# Nanobody substitutions against a Streptomyces primase/polymerase domain protein

The target is a DNA primase/polymerase bifunctional N-terminal domain-containing protein from Streptomyces.

Target sequence: MSPVPLAAARSADGSDWVPHHGTHRVTKVGVWWDIVRVSGELGIAALQALRQRTECPIGPVAADPDGFGGPRLYFFVPPGTADHWDVFGTTALGPAFYVVVPDAACVQPPGPHWAVSPDAGRILTCPRALREAVKAAMRFP

Starting nanobody, numbered sequentially along the chain: DVQLQASGGGSVQAGGSLRLSCVASQNLNTFFIFGWYRQVPGSQRERVALIAGDYTKYAGSVEGRFTISRDNAKNSIYLQMNNLKPEDSAVYYCRAANSDGYWGQGTQVTVSS

Modelled complex:
Amino acid sequence: MSPVPLAAARSADGSDWVPHHGTHRVTKVGVWWDIVRVSGELGIAALQALRQRTECPIGPVAADPDGFGGPRLYFFVPPGTADHWDVFGTTALGPAFYVVVPDAACVQPPGPHWAVSPDAGRILTCPRALREAVKAAMRFP
Amino acid sequence: DVQLQASGGGSVQAGGSLRLSCVASQNLNTFFIFGWYRQVPGSQRERVALIAGDYTKYAGSVEGRFTISRDNAKNSIYLQMNNLKPEDSAVYYCRAANSDGYWGQGTQVTVSS
Repeated sequence: MSPVPLAAARSADGSDWVPHHGTHRVTKVGVWWDIVRVSGELGIAALQALRQRTECPIGPVAADPDGFGGPRLYFFVPPGTADHWDVFGTTALGPAFYVVVPDAACVQPPGPHWAVSPDAGRILTCPRALREAVKAAMRFP
Repeated sequence: DVQLQASGGGSVQAGGSLRLSCVASQNLNTFFIFGWYRQVPGSQRERVALIAGDYTKYAGSVEGRFTISRDNAKNSIYLQMNNLKPEDSAVYYCRAANSDGYWGQGTQVTVSS
């Protein structure tokens, strides 16, 4: 893949769940993160609500404009979140599932892409903050 | 930064048609979802139609009468409104969203009996 020094190639290549090779990766949920899947319209409103919270970093959010039954956003949250997720109208995915993780370079349509790209620290969205943001978005979709 | 310019409103008699246009200041392919919304004074803004890729969705009150579409070459989103009713009178706003959401300034539609 990359001719660069091994340190840079290893951090991009071997121990990290974000693909860098121009191809999306089907990845098992529950290893590095769980997923909260939200409809595209509600998900964008929820992301906006998260951004209005000045004290909370936002973890990765993947977007799929072509999902069955309409567009979807996928919020990356700590492992175990699916066991306790209780927001009606949204879907929490845990270890029984696989999701498509977009290649790092894919940051706009068409196809799966990052609405919020993973940062170097791989910070994930706090489930409490996401729950509050989704509930706020449901009042004002 | 992103600008959406809505136009095409006006006054028509019930049963008439109008086509609203919304021109974006950047390539439409950079947005995930587009929509048209409407608002009457004193009420919340109501979703009318949305489009994402090949997916479209309409409010029940306009389904079969309104059609949302896009033209990438003109950086434009349209709302074709047929068989208009007085209840359709409102200010219509276009929206485009990626990780952020953007609104046009609105265009007035008035439908007379």

All structures and binding outcomes here come from prediction rather than experiment.

## 1. F32Y+S99E

After F32Y+S99E, the predicted affinity for the target is lower. In the starting binder, F32 of CDR1 sits among target I44, A63, P65, P71 and L73, while S99 of CDR3 hydrogen-bonds to target R51 and rests against A115. The variant cannot be placed reliably, so its contacts are unknown. Either a hydroxyl in a nonpolar patch or a longer, charged replacement for serine could be responsible.

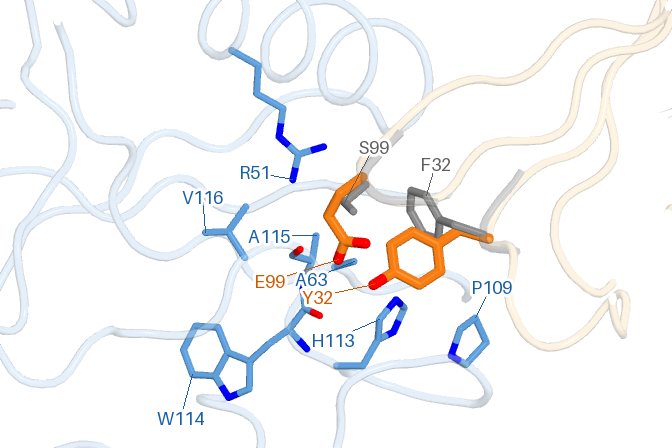
F32Y+S99E overlaid on the earlier pose, with old side chains gray, new ones orange and target residues, including R51, A63 and A115, blue. Throughout, dashed lines are the polar contacts of just the one model drawn; a bond that most other predictions lack is treated as absent in the text.

## 2. I33K+Y55E+S99N

In this model, I33K+Y55E+S99N appears to leave the nanobody worse at binding the target. Beforehand, binder I33 grazes the target, and Y55 of CDR2 covers the target's G69, G70 and P71. No dependable pose emerges afterwards. Glutamate may be a poor substitute for a ring lying on glycine and proline, but binder S99 changes too. The starting design remains the parent sequence.

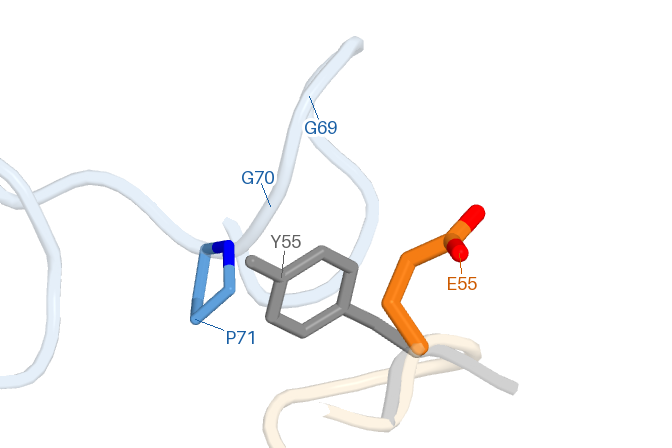
Y55E overlaid on the earlier pose, beside target G69, G70 and P71.

## 3. T30R+I33M

Introduced into the parent sequence, T30R+I33M produces a predicted gain in binding. Binder position 30 stays at the fringe of target Q108 and P109. Where I33 made only glancing contact, M33 settles against target G40, E41 and I44, and binder A97 also meets I44. The longer, flexible methionine is the likelier contributor, although it is not tested alone. Both substitutions are carried forward.

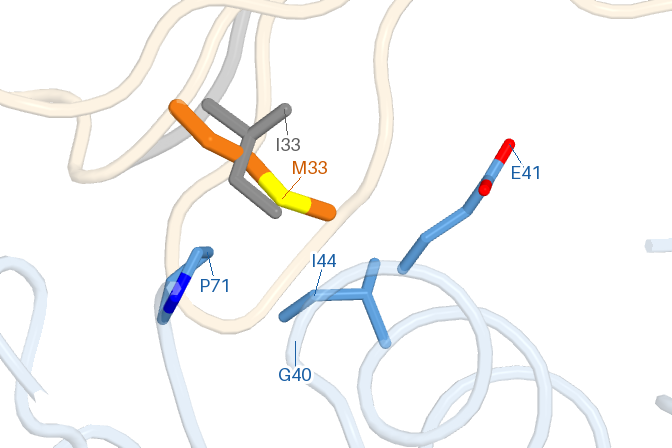
I33M with target G40, E41, I44 and P71.

## 4. D100W

D100W, applied to this binder, yields a tighter predicted complex. Binder D100 forms a salt bridge with target R51, whereas W100 lies against that arginine. An exposed ion pair can be worth little in water, and a broad indole may gain more by covering the side chain. W100 joins the parent sequence.

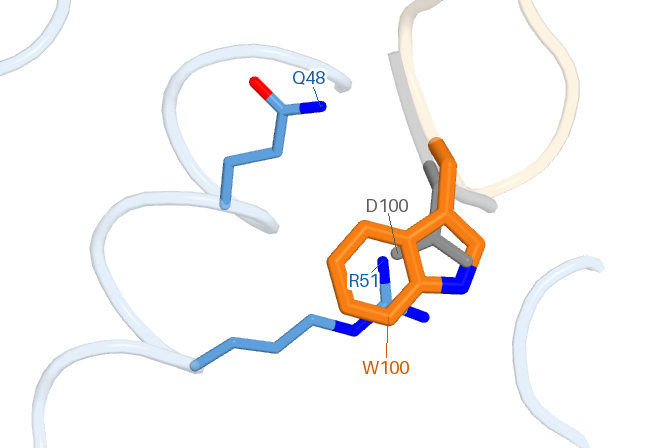
D100W with target Q48 and R51.

## 5. F31Y+A52S+R95L

After F31Y+A52S+R95L, the computed affinity is higher. Binder S52 keeps alanine's contact with target P71 and adds a hydrogen bond to the backbone of P65. Binder position 31 still only brushes target P109, and L95 gives up arginine's faint contact with target I44 and Q48. Elsewhere, binder M33 reaches target P71 and binder S99 bonds to the target backbone at A115. The new hydrogen bonds plausibly help, and all three substitutions are kept.

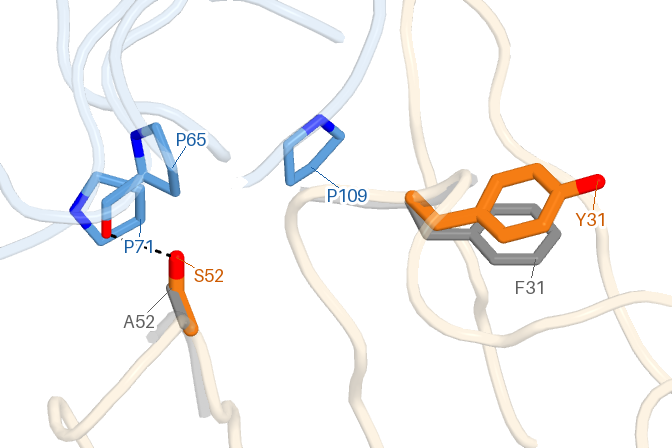
A52S and F31Y with target P65, P71 and P109.

## 6. R30T+M33I+W100D

As modelled, R30T+M33I+W100D appears to make the nanobody a poorer binder. The restored residues all find partners: binder T30 meets target Q108, I33 touches target G40, I44 and P71, and D100 regains its salt bridge to target R51. These apparently do not make up for losing methionine against target E41 and tryptophan against R51, consistent with designs 3 and 4. The parent sequence stands.

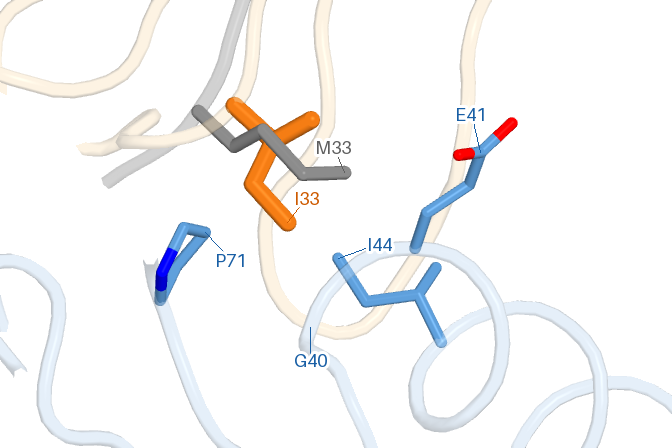
M33I with target G40, E41, I44 and P71.

## 7. R30T+F32Y

In the parent sequence, R30T+F32Y produces a large loss in predicted binding. Binder T30 again meets target Q108. Binder Y32 occupies the same patch as F32 but exchanges target G40 and L73 for A63 and P109, while binder M33 and L50 come away from target P71. The hydroxyl may be costly to bury and displace the ring, though R30T could share the blame. Neither is kept.

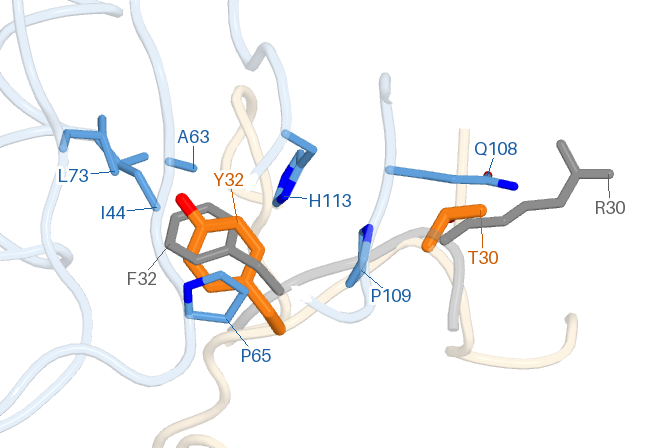
F32Y and R30T with target I44, A63, P65, L73, Q108, P109 and H113.

## 8. L50K+S99T+W100I

Applying L50K+S99T+W100I yields what is predicted to be a far looser binder. In the parent, binder L50 rests on target E41 and P71, and S99 and W100 hold target R51. The variant docks differently, with K50 grazing target H24, T99 bonding to target D64 and V100, and I100 against target Y74 and L93. These contacts describe another pose and do not reveal which substitution undermines the original one. All are dropped.

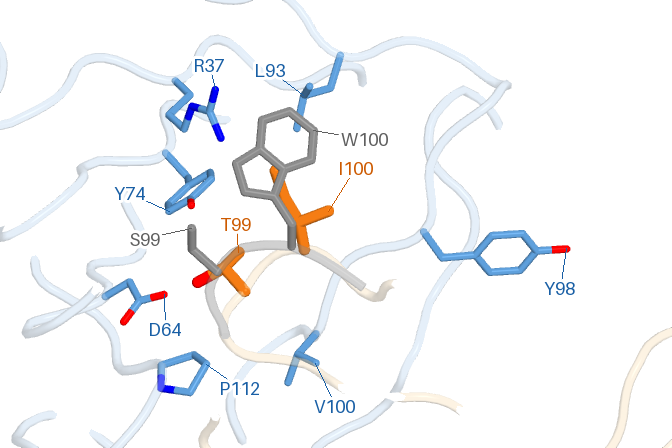
S99T and W100I near target D64, Y74, L93 and V100, with the old binder overlaid on the new pose.

## 9. Y31M+S52E+G101A

After Y31M+S52E+G101A, the expected affinity is much lower. The nanobody again shifts, putting M31 on target F68, E52 on target T23 and H24, and A101 on target Y98. Binder Y31 and G101 were marginal to the interface, whereas S52 bonded to the target backbone at P65. A site that accepts alanine and serine may lack room for glutamate. The parent sequence is unchanged.

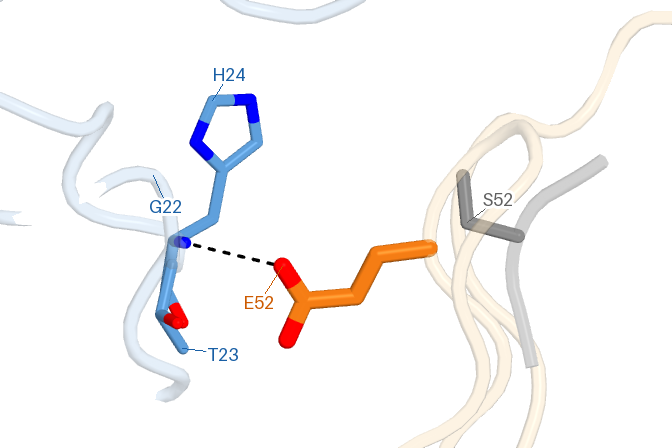
S52E near target G22, T23 and H24, with the old binder overlaid on the new pose.

## 10. N29H+G53Y

In this model, N29H+G53Y appears to leave the nanobody better at binding the target. Binder position 29 remains peripheral, near target P109. Binder G53 scarcely reaches target P65 and D66, but Y53 lies against both, suggesting that the ring covers previously unused surface. Binder F32 trades target L73 for A63 and P109, and framework Q44 bonds to the target backbone at R139. Both substitutions enter the parent sequence.

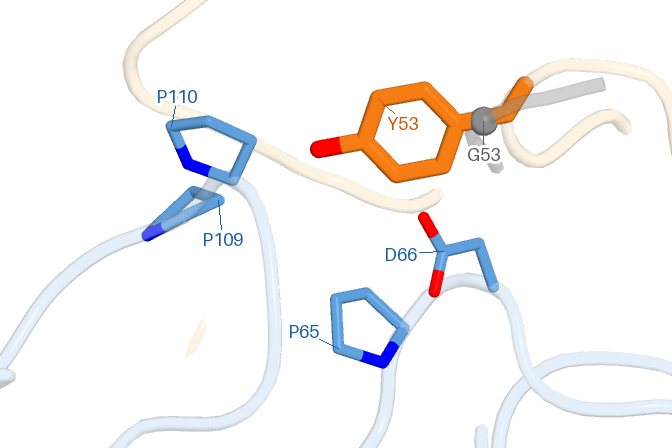
G53Y with target P65, D66, P109 and P110.

## 11. S99T

Introduced alone, S99T produces a large predicted loss in binding. Like serine, binder T99 touches target A115 and hydrogen-bonds through its backbone to target R51. The bond between binder Q44 and target R139 disappears, but the local contacts do not explain so large a drop. Threonine's extra methyl may crowd the site or strain CDR3. S99 stays.

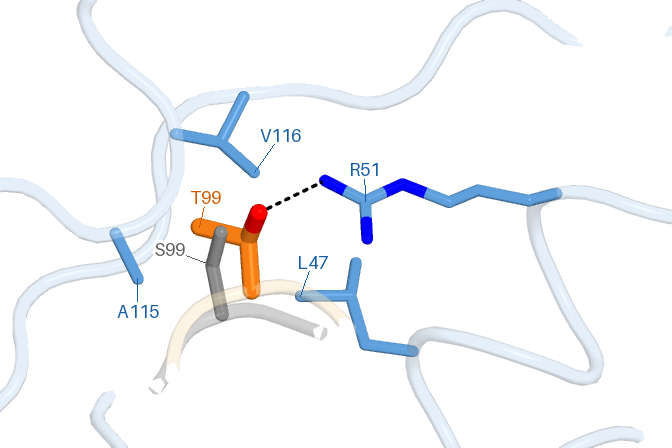
S99T with target L47, R51, A115 and V116.

## 12. F32L+Y53R

F32L+Y53R, applied to the parent sequence, yields a much looser modelled complex. Binder L32 retains target I44, P65 and P71 but loses phenylalanine's contact with A63, P109 and H113. Binder R53 forms a salt bridge with target D66 in place of tyrosine's packing against P65 and D66. The ion pair seemingly cannot offset the lost aromatic surface, and the design is set aside.

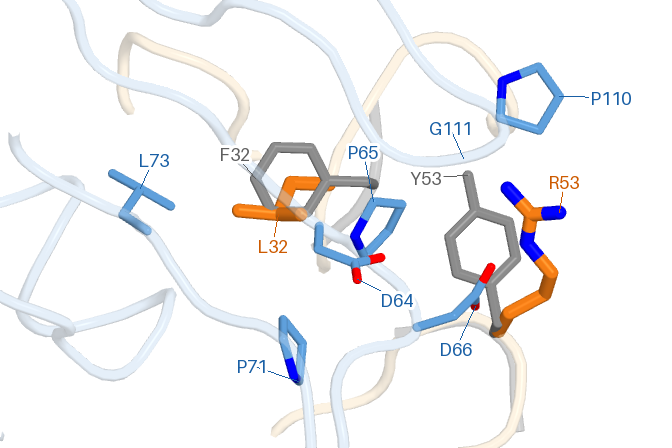
F32L+Y53R with target residues including P65, D66, P71 and L73.

## 13. F32Y+Y53E+Y55D

After F32Y+Y53E+Y55D, the predicted affinity is far lower. The pose changes: binder Y32 moves to target S39 and L42, E53 pairs with target R72, and D55 only skims target T90. The original rings all lay on target P65 or P71, and acids probably suit that proline surface poorly, especially beside the acidic target D66. None of these substitutions is retained.

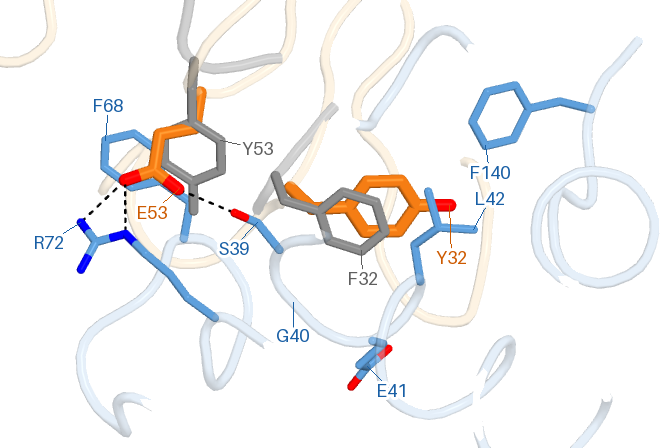
F32Y and Y53E near target S39, L42, F68 and R72, with the old binder overlaid on the new pose.

## 14. Y55R+N98P+G101D

As computed, Y55R+N98P+G101D appears to leave the nanobody much worse at binding. In the parent, binder Y55 covers target G69 to P71, while N98 and G101 lightly touch target I44. The variant has no trustworthy placement. Losing the ring could matter, as could restricting CDR3 by adding proline and removing glycine. The parent sequence is kept.

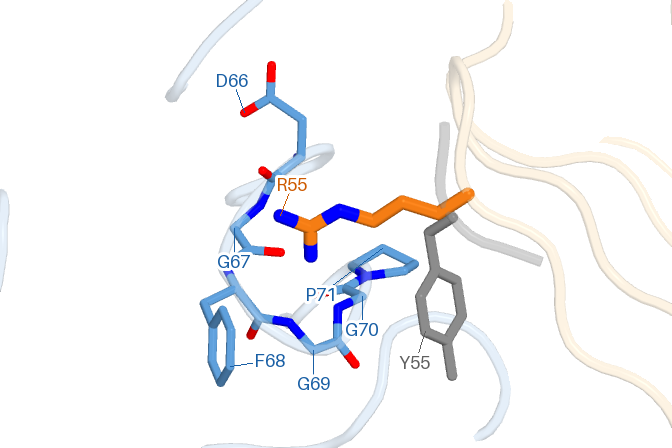
Y55R overlaid on the earlier pose, beside the target stretch from D66 to P71.

## 15. Y55F+N98D

Introduced into the parent sequence, Y55F+N98D produces a steep loss in predicted binding. Binder F55 covers target G69, G70 and P71 just as tyrosine does, and D98 remains marginal to target I44, so the substituted sites offer no clear explanation. Neighbouring contacts rearrange, with binder L50 leaving target E41 and binder Y53 leaving target D66. The missing hydroxyl and the added charge are both possible causes, and neither change is adopted.

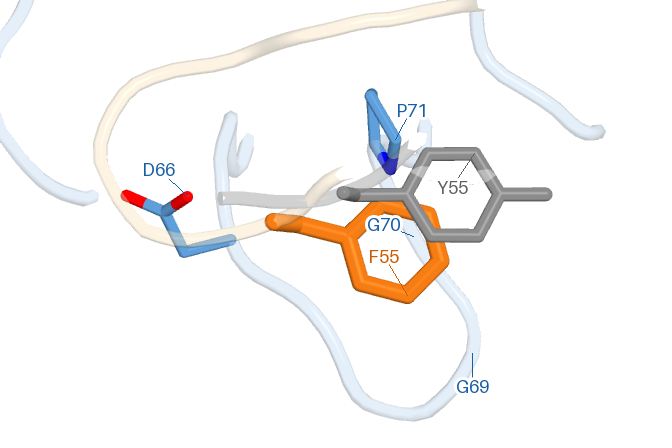
Y55F with target D66, G69, G70 and P71.

## What the target wants from a binder

Design 10 is the best overall, carrying N29H+T30R+F31Y+I33M+A52S+G53Y+R95L+D100W. It is predicted to bind far better than the starting nanobody, with moderate confidence in the modelled interface.

Final sequence: DVQLQASGGGSVQAGGSLRLSCVASQNLHRYFMFGWYRQVPGSQRERVALISYDYTKYAGSVEGRFTISRDNAKNSIYLQMNNLKPEDSAVYYCLAANSWGYWGQGTQVTVSS

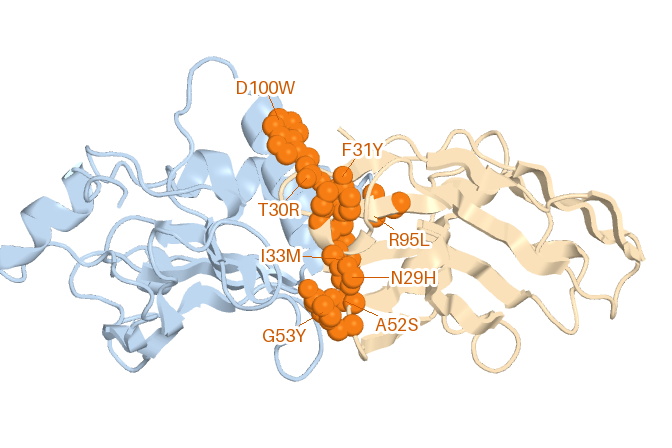
The final complex, with the target pale blue, the binder pale orange and side chains that differ from the start as orange spheres.

The predictions favor aromatic rings against the target's proline- and glycine-rich surface: binder F32 among target I44, A63, P65, P71, P109 and H113, Y53 on target P65 and D66, and Y55 over target G69 to P71. Alongside them, a small hydrogen-bonding serine at binder position 52 suits the target backbone at P65.

On the target's helical surface, they favor a flexible methionine at binder position 33 against target G40 and E41, with framework Y37, R47 and L50 also engaging E41. Target R51 is best served by binder S99 and W100. Only these last preferences, serine over threonine and tryptophan over aspartate, rest on single substitutions; the others are inferred from combined changes or contacts.

The predictions disfavor designs with tyrosine or leucine at binder position 32, larger side chains at 99, or charges at 50, 52, 53 and 55. Even conservative substitutions can be costly, and at target R51 and D66 the designs offering a ring fare better than those offering a salt bridge.